Researcher: The target is an EF-Tu-like domain-containing protein from an unclassified member of the Parcubacteria group, possibly just one domain of it. The site is a patch of strands and neighbouring loops, and the binder is a nanobody.

Target sequence: MNHQAEFEIQDVFYIEGRGVVVAGKLLSGELKPGMGTEINGKTSGVKSIEVFNRKADALRAGESAGILLSDVKKEDVSRGTILSF

Starting nanobody, numbered sequentially along the chain: QVQLVESGGGLVQAGGSLRLSCTASGRTVSSLAVAWFRQAPGKERDRVSAIEAGSDRTWYHDSVKGRFTISRDNAKNTVYLQMNSLKPEDTAVYYCAAGRFALSGDEDFYRYWGQGTQVTVSS

How do they meet?

Modeller: All the structures and outcomes here are computed rather than measured, so real binding may differ. The binder's CDR2 gathers around target F52, in a loop, while CDR3 lies across the strands, touching target residues including D11, F13, I15 and V21.

Researcher: What happens to binding if we go with T to F at position 58 and R to E at position 111 of the nanobody?

Modeller: It is predicted to get weaker. Binder T58, in CDR2, only grazes target F52, while R111, in CDR3, forms a salt bridge with target D11. The mutant cannot be placed reliably, so its contacts are unknown. Glutamate may repel D11, but either substitution could be responsible.

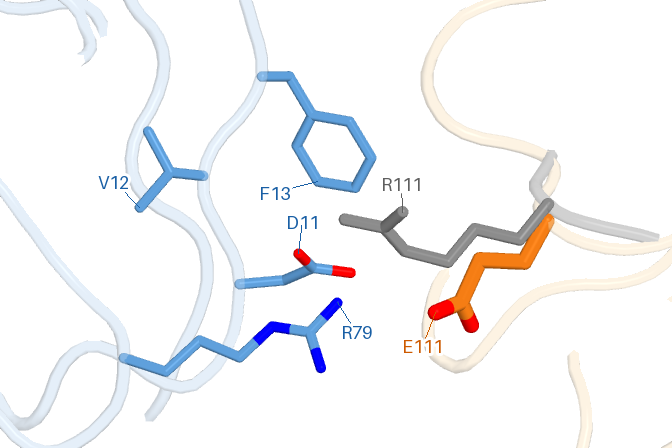
R to E at position 111, laid onto the earlier pose near target D11, V12, F13 and R79, with the old side chain gray, the new one orange and target residues blue. Only one of the repeated predictions is pictured each time, with dashes for its possible hydrogen bonds; the description keeps to bonds found in a majority of the models.

Researcher: Is binding preserved with F to I at position 101?

Modeller: No, predicted binding is reduced. This CDR3 ring rests against target Q10, A23 and G24, and with isoleucine no dependable pose emerges. Alanine and glycine offer a shallow surface that a flat ring may cover better than a branched chain.

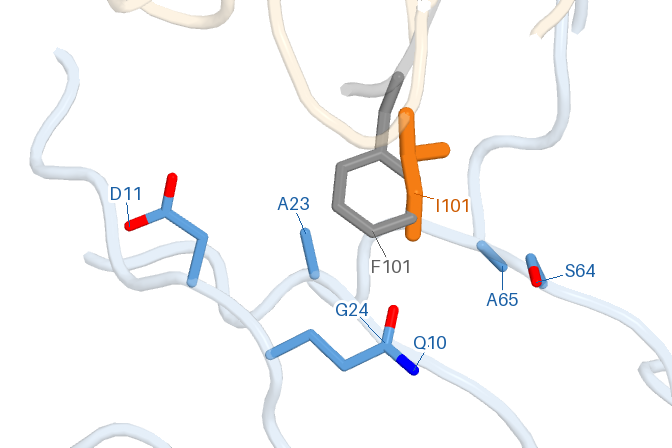
F to I at position 101, with target Q10, A23 and G24.

Researcher: Does the mutant with L to H at position 103 and S to R at position 104 bind less well than the starting design?

Modeller: Yes, less well in the prediction. In CDR3, L103 packs against target E50 and V51 and pairs its backbone with target N53, while binder S104 makes only glancing contact. The new arrangement is uncertain. Two bulky polar side chains may fit poorly here, though their effects cannot be separated.

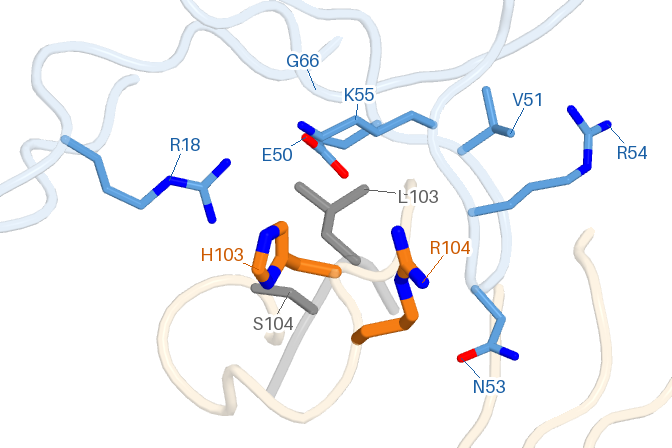
L to H at position 103 and S to R at position 104, with target R18, E50, V51 and N53.

Researcher: What happens with R to P at position 57?

Modeller: Binding is expected to weaken. Binder R57, in CDR2, leans on target F52, despite lying near the like charge of target R54. The mutant has no trustworthy pose. Proline removes that charge, but may sacrifice the packing or distort the loop.

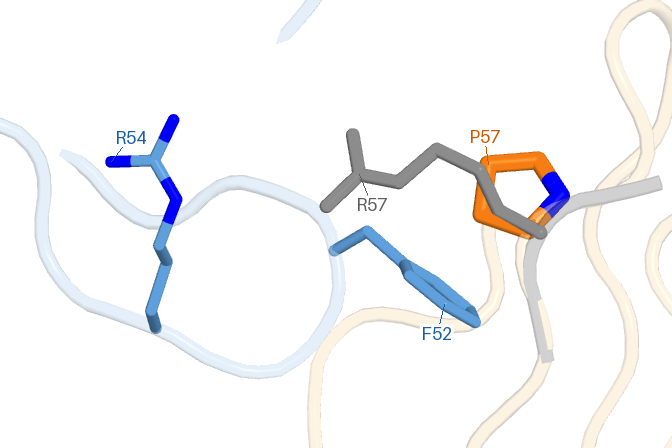
R to P at position 57, laid onto the earlier pose near target F52 and R54.

Researcher: Is binding preserved with F to M at position 109 and R to E at position 111?

Modeller: No, it is predicted to fall, so the starting design remains the best design so far. Binder F109, in CDR3, covers the hydrophobic target residues F13, I15 and V21. Where the mutant sits is unclear. Losing the ring, reversing the charge beside target D11, or both could explain the result.

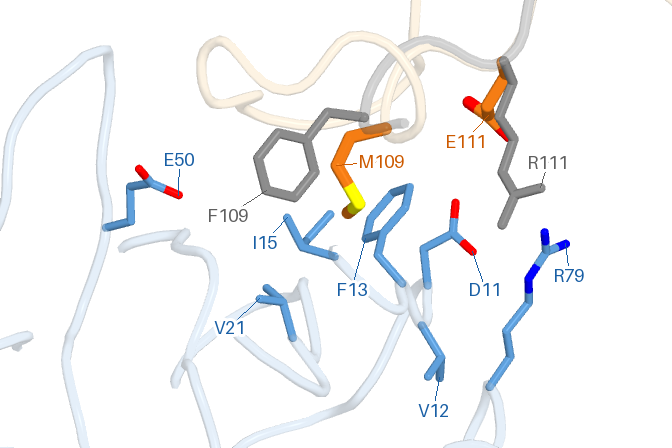
F to M at position 109 and R to E at position 111, laid onto the earlier pose near target D11, F13, I15 and V21.

Researcher: Does the mutant with D to A at position 108 bind less well?

Modeller: No, it is predicted to bind far better and becomes the best design so far. Binder D108, in CDR3, presses against target I15, whereas alanine just brushes target F13, Y14 and I15. Binder F101 gains packing with target D11 and F13, although binder L103 loses contact with target E50, and binder D106 its salt bridge to target R18. The likely benefit is removing a charge from a hydrophobic surface, where it is poorly hydrated.

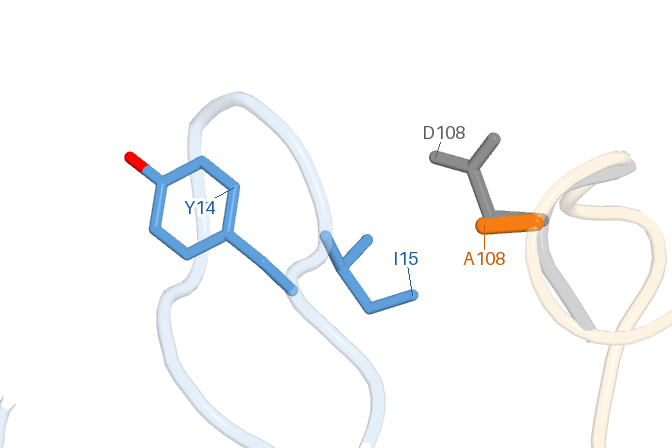
D to A at position 108, with target Y14 and I15.

Researcher: What happens if we add D to Y at position 106 and F to Y at position 109?

Modeller: Predicted binding improves, and both CDR3 substitutions carry forward. Binder D106 touches target I15, while tyrosine reaches target R18 too. Binder Y109 keeps the ring's hydrophobic contacts and adds a hydrogen bond to target E50, which also gains packing from binder L103 and a hydrogen bond from binder S104. Neither tyrosine can be credited alone.

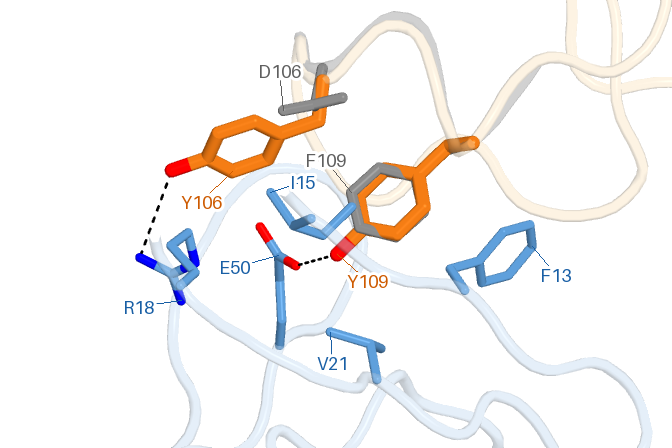
D to Y at position 106 and F to Y at position 109, with target F13, I15, R18, V21 and E50.

Researcher: Is binding preserved with A to V at position 50 and Y to N at position 106?

Modeller: Yes, it is essentially preserved in the prediction, and neither is kept. In CDR2, valine packs against target F52, which alanine hardly reaches in the best design so far. Asparagine retains target I15 but loses R18, and binder L103 loses target E50. The gains and losses may offset each other.

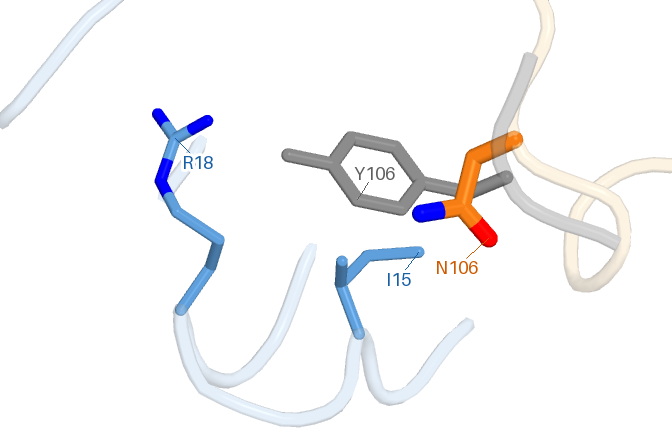
Y to N at position 106, with target I15 and R18.

Researcher: Does the mutant with S to R at position 30 bind less well than the best design so far?

Modeller: No, it is expected to bind just as well. Neither side chain makes lasting contact with the target from this CDR1 position, so the added charge appears to have no partner. Serine stays.

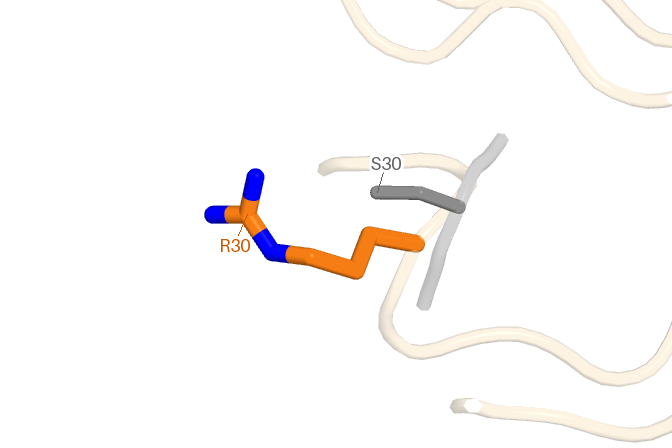
S to R at position 30, with no target residue close enough to draw.

Researcher: What happens with R to N at position 57 and Y to F at position 106?

Modeller: Nothing really; predicted binding is roughly unchanged, and neither is adopted. Asparagine meets target F52 as arginine does, and phenylalanine keeps tyrosine's contacts with target I15 and R18. That suggests packing matters more at these positions than the charge or the hydroxyl.

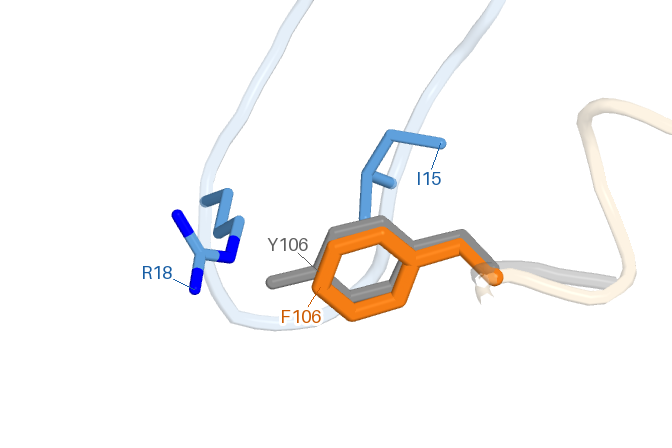
Y to F at position 106, with target I15 and R18.

Researcher: Is binding preserved with V to I at position 34 and A to P at position 53?

Modeller: Preserved and improved, by the prediction, so both join the best design so far. Neither position, in CDR1 and CDR2 respectively, touches the target consistently before or after. Elsewhere, target E50 gains a backbone hydrogen bond with binder S104 and packing with binder Y109. Fuller internal packing or a stiffer loop might help, but the contacts do not reveal the cause.

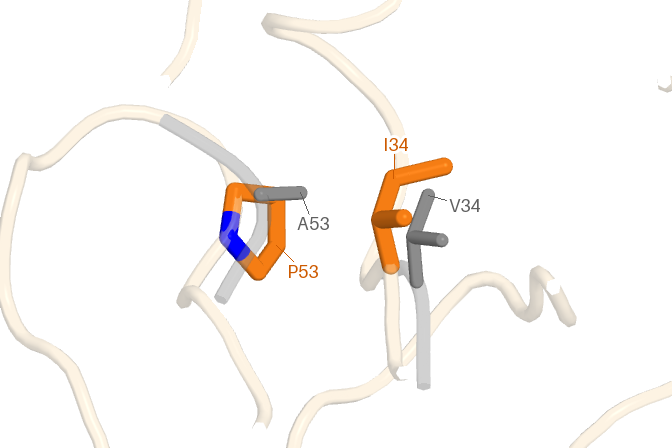
V to I at position 34 and A to P at position 53, with no target residue close enough to draw.

Researcher: Does the mutant with R to Q at position 57 and R to I at position 111 bind less well?

Modeller: Yes, less well as modelled. Glutamine still packs against target F52. Binder R111, though near target R79, forms a salt bridge with target D11, hydrogen bonds to the V12 backbone and rests on F13; isoleucine merely skims D11. Binder R100 and F101 also lose packing with target Q10 and F13, respectively. Position 111 is the likelier cause, though it is not isolated.

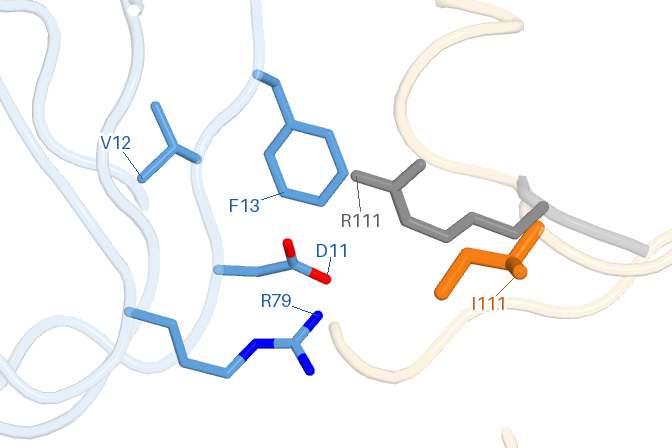
R to I at position 111, with target D11, V12, F13 and R79.

Researcher: What happens with S to N at position 104?

Modeller: Predicted binding gets weaker. Asparagine still hydrogen bonds to target E50, but serine's additional backbone hydrogen bond disappears, as does the packing of binder Y109 against E50. The larger side chain may keep the loop from settling as closely.

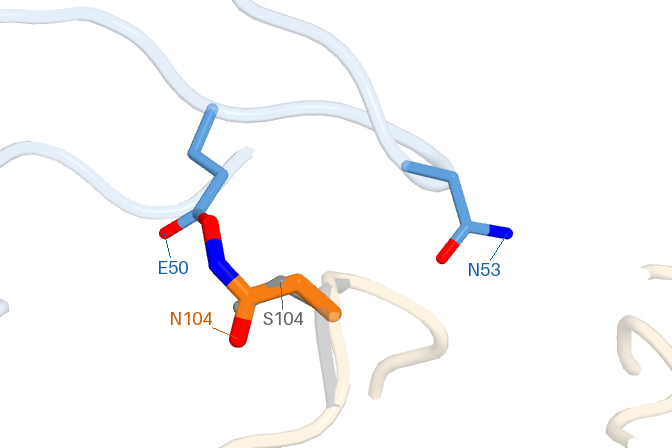
S to N at position 104, with target E50 and N53.

Researcher: Is binding preserved with T to E at position 58?

Modeller: Yes, computed binding is about the same, and threonine stays. Both residues only graze target F52, which may explain why a charge is tolerated. Binder F101 loses contact with target F13 at no evident cost.

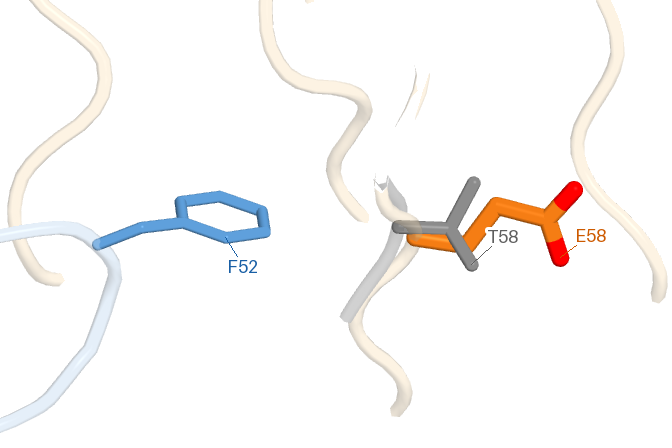
T to E at position 58, with target F52.

Researcher: Does the mutant with A to P at position 102 and Y to L at position 109 bind less well?

Modeller: Yes, it is predicted to bind far less well. In CDR3, proline keeps alanine's packing with target F52, adding a backbone hydrogen bond to it and contact with target S64. Leucine retains target F13 and I15 but loses V21 and E50, including the hydrogen bond. Binder R100, F101 and L103 also shed contacts. Losing tyrosine's reach is a plausible cause, but proline may reshape the loop too.

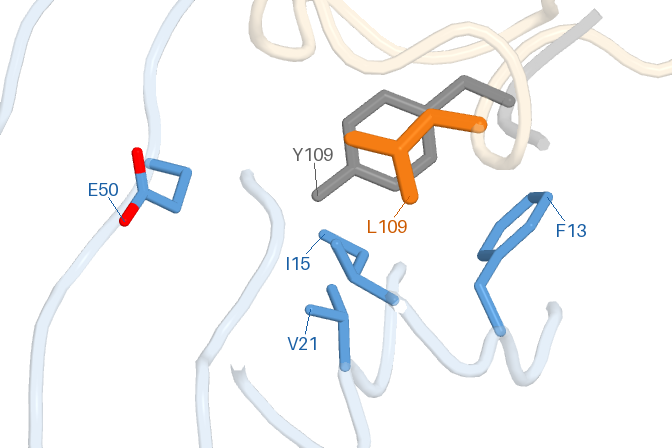
Y to L at position 109, with target F13, I15, V21 and E50.

Researcher: What happens with A to H at position 108?

Modeller: Predicted binding hardly changes, so alanine stays. Histidine turns a faint touch on target I15 into packing, while binder F101 loses target F13. Since a larger residue is tolerated, the original aspartate's drawback is probably its charge more than its size.

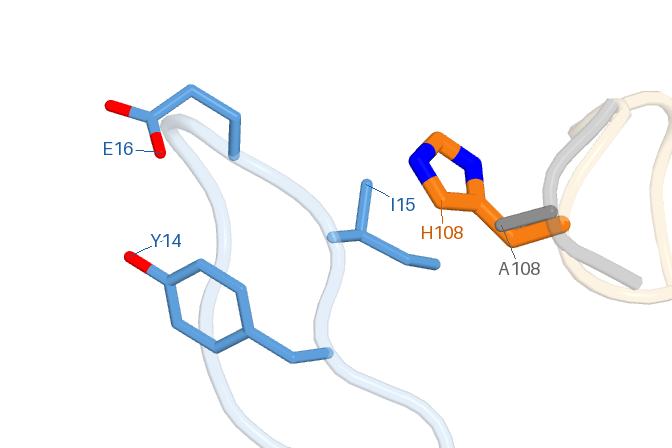
A to H at position 108, with target Y14, I15 and E16.

Researcher: Is binding preserved with S to T at position 104 and Y to D at position 109?

Modeller: No, it is predicted to drop sharply. Binder S104 and Y109 both hydrogen bond to target E50, and no reliable placement shows what their replacements do. Aspartate would bring a negative charge beside E50 and uncover target F13, I15 and V21. Threonine's extra methyl might also crowd the loop.

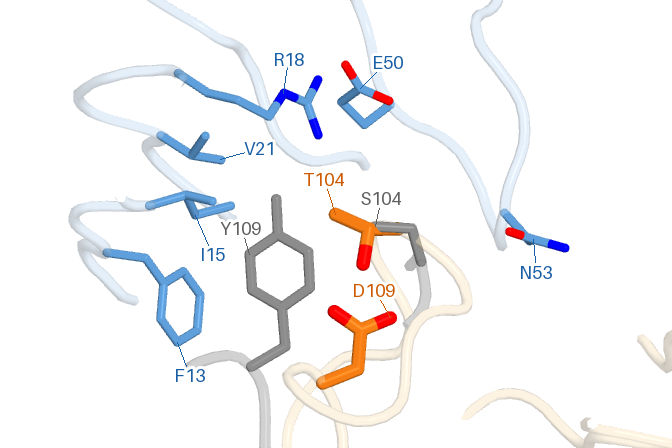
S to T at position 104 and Y to D at position 109, with target F13, I15, V21 and E50.

Researcher: Which design is best overall?

Modeller: The one combining V to I at position 34, A to P at position 53, D to Y at position 106, D to A at position 108 and F to Y at position 109. It is predicted to bind far better than the starting design, with a confidently modelled interface.

Its sequence is: QVQLVESGGGLVQAGGSLRLSCTASGRTVSSLAIAWFRQAPGKERDRVSAIEPGSDRTWYHDSVKGRFTISRDNAKNTVYLQMNSLKPEDTAVYYCAAGRFALSGYEAYYRYWGQGTQVTVSS

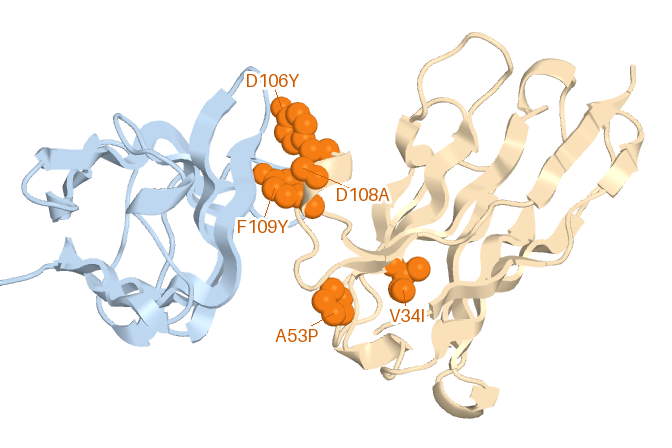
The final complex, with the target pale blue, the binder pale orange and side chains that differ from the start as orange spheres.

Researcher: So what does this target want from a binder?

Modeller: The predictions favor a CDR3 that covers the strands with rings and supplies partners for their acidic residues. That means phenylalanine at 101 over target Q10, A23 and G24, and tyrosine at 109 spanning target F13, I15 and V21 while hydrogen bonding to E50. They also favor leucine at 103 against target V51, a small serine at 104 beside target E50, and arginine at 111 facing target D11. Binder A50, E52, R57, W59 and A102 surround target F52.

Binder position 108 does best without a negative charge, and 106 accepts tyrosine or phenylalanine. Binder I34 and P53 are favored as a pair, apparently indirectly. The predictions argue against aspartate at 108, proline at 57, isoleucine at 101 and larger residues at 104. Losing the ring at 109 or the arginine at 111 also looks costly, though that evidence comes only from paired substitutions.